Side chain substitutions in a minibinder against a Chloroflexota cyclic nucleotide-binding domain

The surface this binder covers is a long helical stretch near the target's C-terminus, together with neighboring strands and loops. The target is a cyclic nucleotide-binding domain-containing protein from Chloroflexota, and the binder is an 88-residue helical miniprotein. All structures and binding effects here are computed, not measured.

Target sequence: MAEFVFIKDVSQLAPYPLFSRLNEEQLRKFYSICREETFLPGATLHQQGEPADHVFIILQGQVAEELVVGGRVLSPLKPLSAGDVTGCSALFPPNVHTCTARAITEVNSLVVDASKMRKLFDEDCEIARSFYRHVIGALHHRMRSLELIGAQKPSEN

Starting binder: FDDDDDDVFALLRRWFQVDNYETFEEILEKMSVEELKELARIVIPMVPLVQEIVYHRKGGDEDVKGEMRELLQEMMRIIREMFELITQ

Each mutant is built on the current lead, initially the starting binder, and compared with it. Substitutions always refer to the binder.

The first mutant carries L36F in helix 3, and the predicted result is a large impairment of binding. L36 lies against target R129, R133 and I136. Phenylalanine keeps these and adds Y132, but binder L28 loses target I136 and binder Q51 loses target L67. The ring may be too bulky to fit without shifting the rest of the interface.

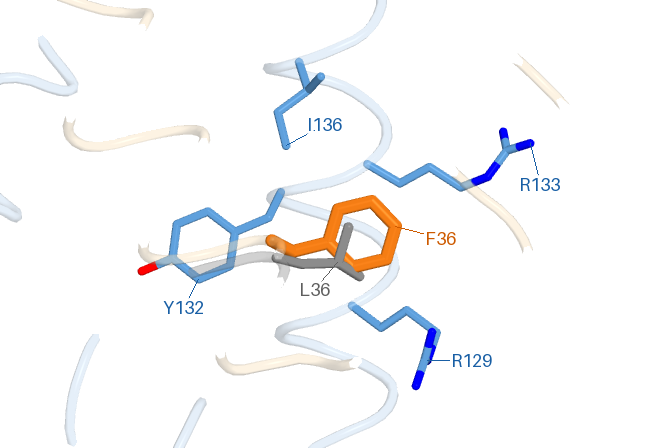
L36F beside target R129, Y132, R133 and I136, with the old side chain gray, the new one orange and target residues blue. These views use one predicted model apiece and draw its polar contacts as dashes; the text follows the consensus of the predictions, so the two can differ.

When I44T and Y55F are introduced into helix 3, predicted binding holds steady. I44 sits in a hydrophobic patch of target C88, F92, V135 and L139, which the smaller, polar threonine only grazes. F55 extends from target L74 to V69 and R72, and binder D6 gains a salt bridge to target K153. Losses and gains may cancel.

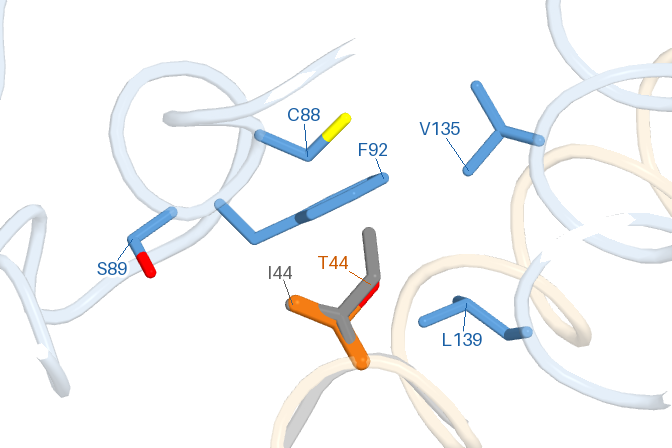
I44T with target C88, S89, F92, V135 and L139.

Predicted binding for V43L with Q51N, both in helix 3, is level with the current lead. V43 rests on target L139, whereas leucine only brushes I136, L139 and M143. Shortening Q51 to asparagine keeps target P76 but gives up L67 and L77. The contacts thin out at no evident cost.

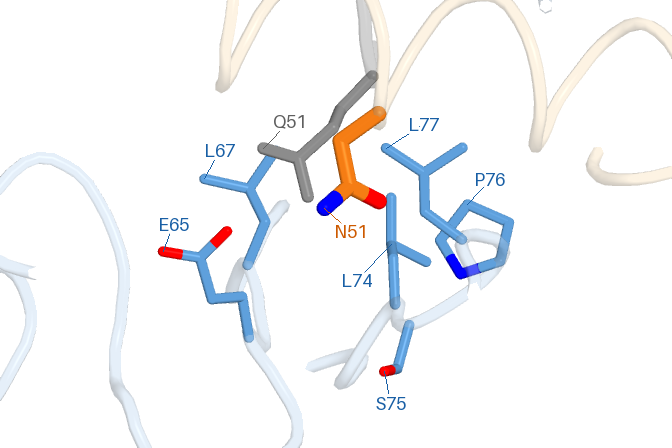
Q51N among target E65, L67, L74, S75, P76 and L77.

With K37E and M46Y in helix 3, the binder is expected to bind less tightly. K37 lies along target F92 and Y132, and glutamate keeps only Y132. The flexible M46 meets target M143, while tyrosine finds no stable partner. Either loss could be responsible.

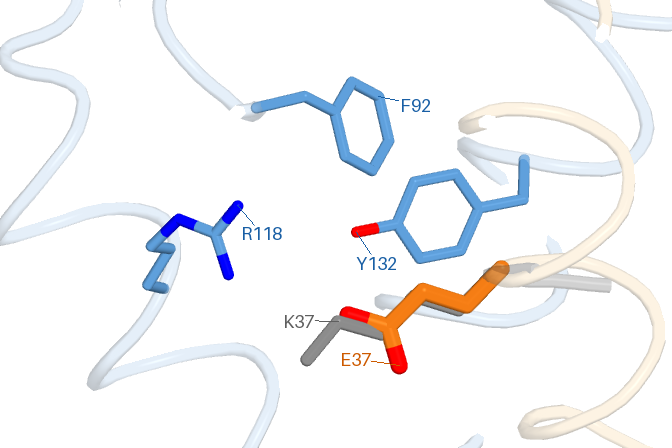
K37E near target F92, R118 and Y132.

The next mutant combines W15Y in helix 1 with A40V in helix 3, with no net effect on predicted binding. Tyrosine loses the tryptophan's faint contact with target H140. Valine keeps the alanine's partners, target F92 and I136, and adds Y132 and V135. There seems to be room for a slightly larger hydrophobic group at 40.

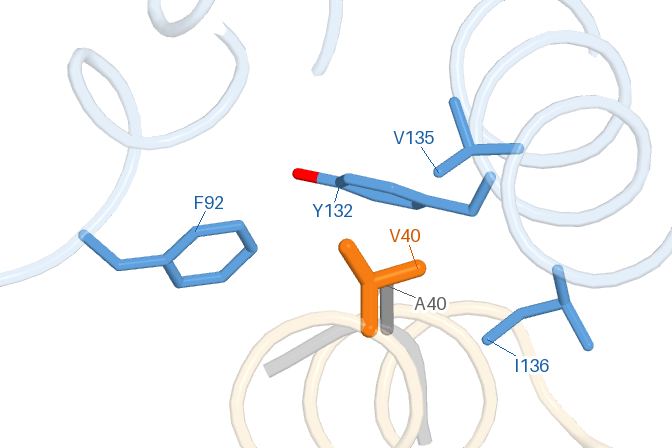
A40V with target F92, Y132, V135 and I136.

When D19I goes into the loop between helices 1 and 2, predicted binding improves. Neither side chain makes a lasting target contact, but helix 1 engages more fully: F9 reaches target A151, L12 meets E147, and W15 hydrogen-bonds to H140. Replacing a charged loop residue with a branched hydrophobic one may change how that helix sits. This mutant becomes the current lead.

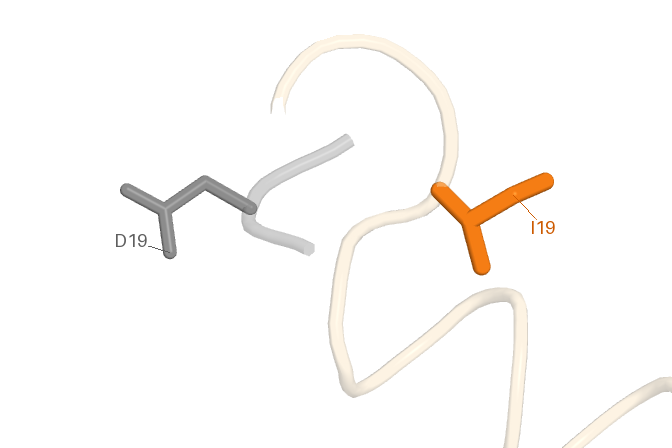
D19I, with the old binder overlaid on the new pose and no target residue close enough to draw.

Binding for Q17K, in helix 1, is predicted to be weaker than for the current lead. Neither glutamine nor lysine has a stable target contact. Binder F9 loses target E147 and A151, while L12 and W15 pick up L146 and M143, so the added charge may act indirectly by repositioning the helix.

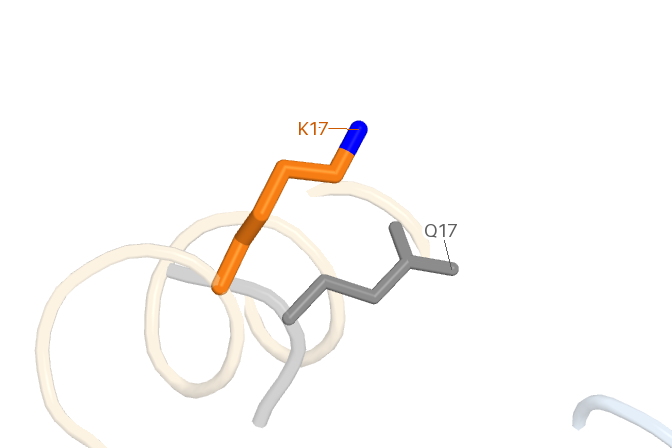
Q17K, with the old binder overlaid on the new pose and no target residue within drawing range.

With F24L in helix 2, the modelled binder holds the target less tightly. F24 spans target I136 and H140, and leucine reaches only H140. Binder F9 and R13 also lose contact with target E147. The smaller side chain probably underfills this site.

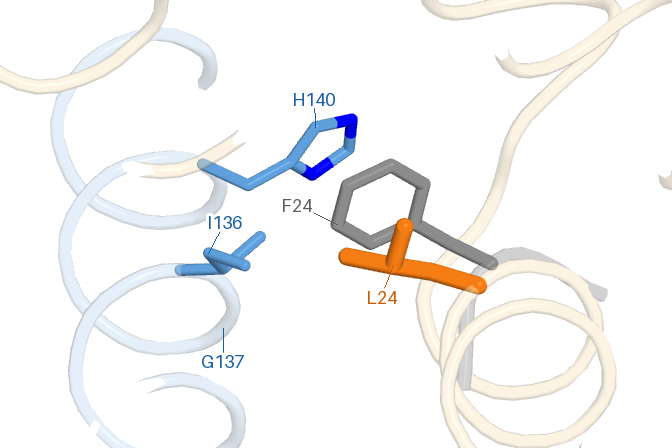
F24L with target I136, G137 and H140.

Changing the same position by F24Y is predicted to impair binding. Tyrosine retains both target I136 and H140, so the contacts do not explain the drop. Its hydroxyl may be costly to bury, which together with the leucine result suggests a preference for a plain aromatic ring.

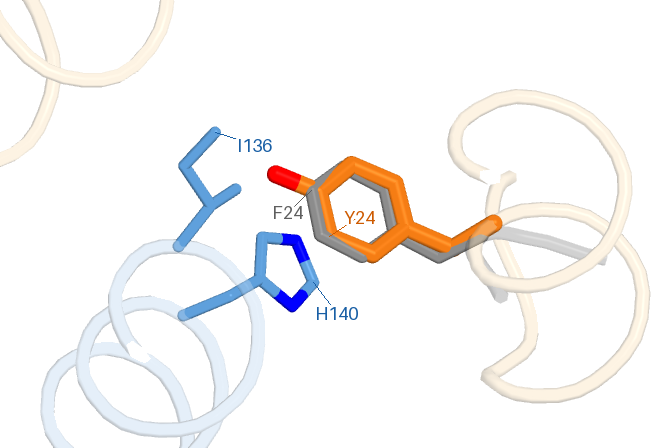
F24Y with target I136 and H140.

When F16I is introduced into helix 1, predicted binding declines sharply. In the current lead, F16 lies across target H140, M143, R144 and E147. Isoleucine keeps only R144 and E147, binder F9 loses E147 and A151, and the W15 hydrogen bond disappears. The broad ring probably anchors helix 1 in a way that a short, branched side chain cannot.

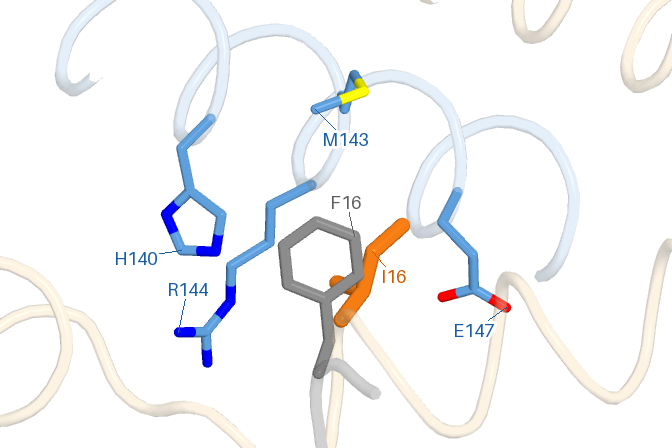
F16I with target H140, M143, R144 and E147.

Predicted binding for Y21Q with E29Y, both in helix 2, is higher than for the current lead. Binder Y21 simply rests against target H141. Glutamine keeps that contact and hydrogen-bonds to H140 and to the backbone of G137 and H141. E29 forms salt bridges with target R21 and R133. Tyrosine instead lies against both arginines, hydrogen-bonding to R21 and, through the backbone, to R133.

An amide suits the polar histidine site, and aromatic rings pair well with arginine, but the credit cannot be divided. Both substitutions join D19I in the current lead.

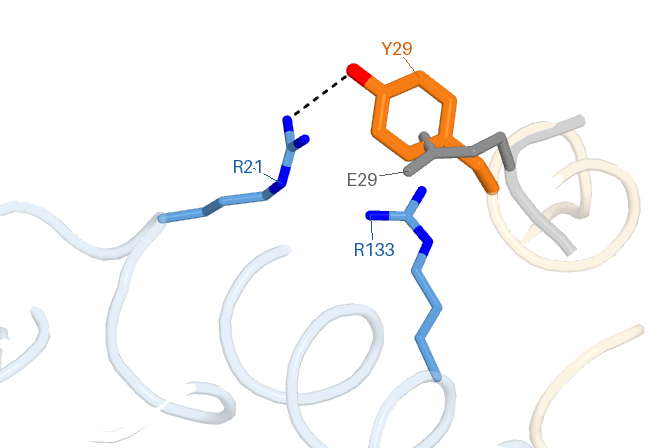
E29Y with target R21 and R133.

With A10Q in helix 1 and K37E in helix 3, the binder is expected to bind just as tightly. Position 10 has no stable target contact either way. This time E37 keeps both target F92 and Y132, and adds a salt bridge to R118 and a hydrogen bond to Y132, yet the pair brings no overall gain.

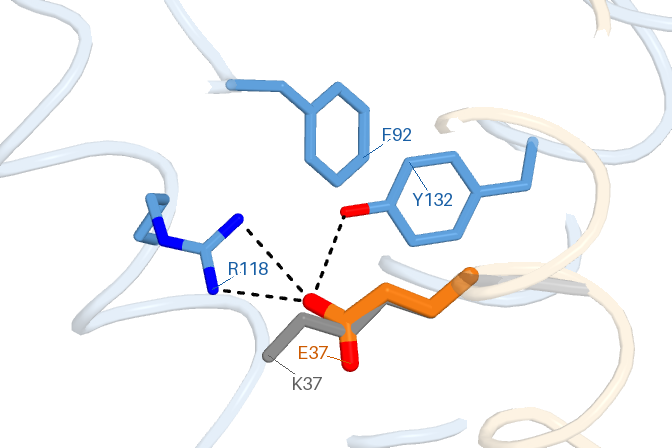
K37E in the A10Q double mutant, with target F92, R118 and Y132.

The binder is next changed by K37E alone, and the predicted consequence is weaker binding. The same salt bridge and hydrogen bond form, while binder H56 loses target V69 and binder M75 loses target H140. The new polar bonds apparently do not pay for the change. A10Q may have offset this cost, though its contacts do not show how.

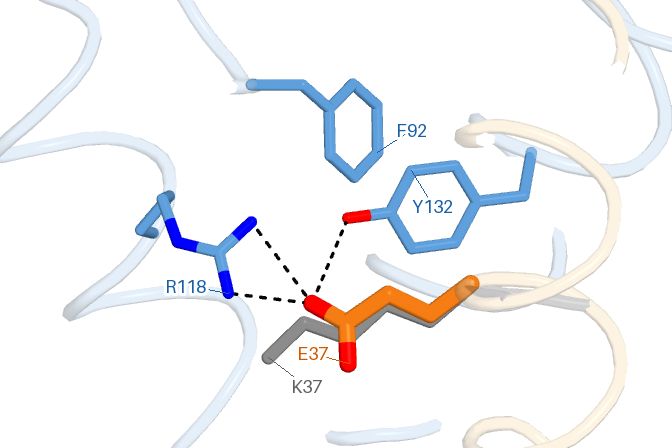
K37E alone, with target F92, R118 and Y132.

When E25Q is introduced into helix 2, predicted binding is essentially unchanged. Both side chains only skim target G137, so the charge seems unimportant here. Binder Q21 and L28 lose backbone hydrogen bonds to target H141 and R133 without an evident penalty.

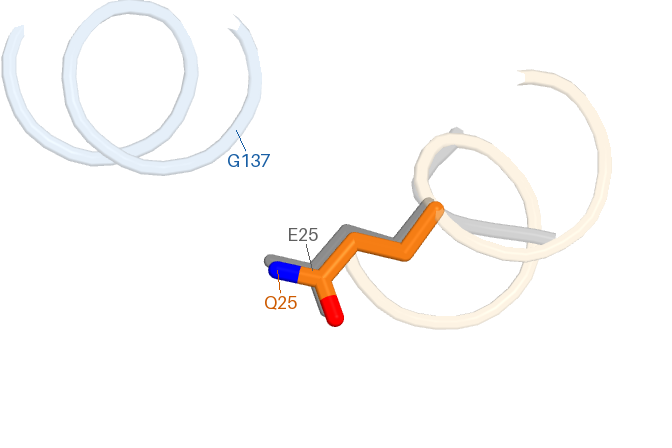
E25Q beside target G137.

Predicted binding for V33N with L36F, both in helix 3, is far lower than for the current lead. Asparagine trades the valine's nonpolar contacts with target C125 and A128 for a hydrogen bond to R129. F36 has the same partners as L36, but the binder's R13 salt bridge to target E147 breaks. L36F was very costly alone on the starting binder, so it could account for much of this, and the share of V33N is unclear.

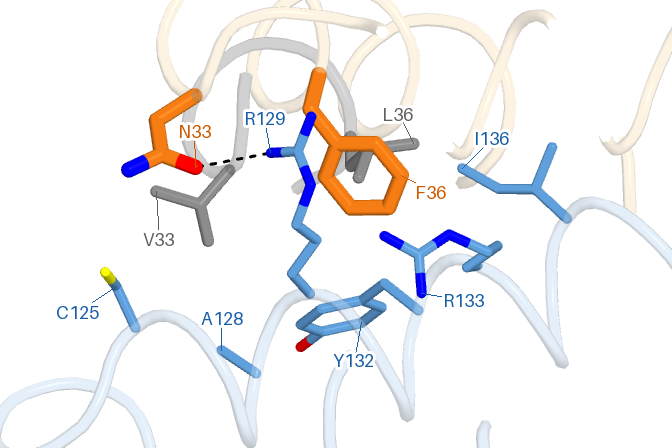
V33N and L36F with target C125, A128, R129, Y132, R133 and I136.

With F16L in helix 1 and Y55A in helix 3, the binder is predicted to bind much less tightly. Leucine keeps target H140, R144 and E147 but, like isoleucine, misses M143. Alanine retains target L74 while giving up V69 and R72, including the tyrosine's hydrogen bond to R72. Both remove an aromatic ring from the interface, and either or both could be responsible.

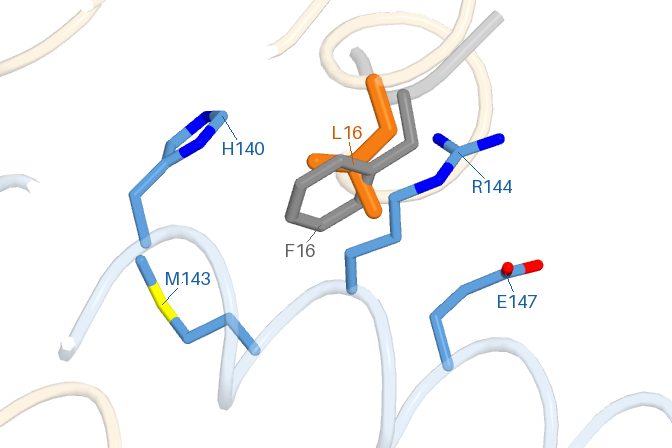
F16L with target H140, M143, R144 and E147.

The best design overall carries D19I, Y21Q and E29Y. Its predicted binding is far better than that of the starting binder, and its interface is modelled with confidence.

Final binder: FDDDDDDVFALLRRWFQVINQETFEEILYKMSVEELKELARIVIPMVPLVQEIVYHRKGGDEDVKGEMRELLQEMMRIIREMFELITQ

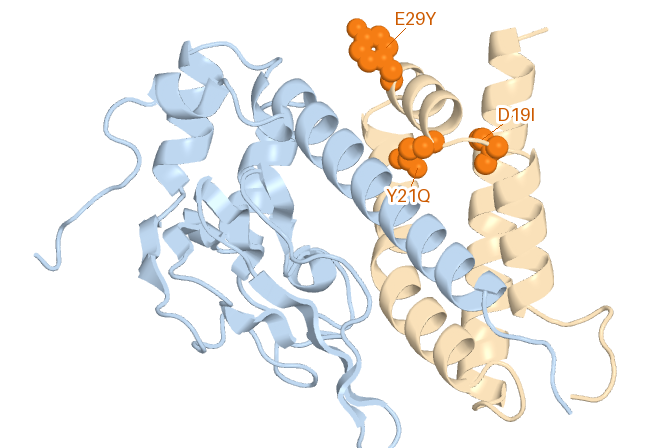
The final complex, with the target pale blue, the binder pale orange and the side chains that differ from the start as orange spheres.

For this target, the predictions favor a closely fitted, largely hydrophobic face along the helical stretch from C125 to A151. The clearest preferences are binder F16 over target H140, M143 and R144, F24 between I136 and H140, and L36 against R129, Y132, R133 and I136. Binder A40, I44 and V47 continue that face across target F92 and L139, and Y55 covers the strand residues V69, R72 and L74, although none of these is tested alone.

The predictions also favor pairing an amide at binder position 21, near the target histidines, with a tyrosine at 29, against the target arginines. Isoleucine is preferred to aspartate at loop position 19, despite making no stable contact. Glutamine is tolerated at 25, and positions 40, 43, 44 and 51 accept modest changes in the combinations tried.

The substitutions to avoid are smaller aliphatic side chains at 16 or 24, tyrosine at 24, phenylalanine at 36, lysine at 17 and glutamate on its own at 37. An extra contact or salt bridge does not guarantee better predicted binding, and many of the setbacks coincide with lost contacts elsewhere, especially between helix 1 and target E147 and A151.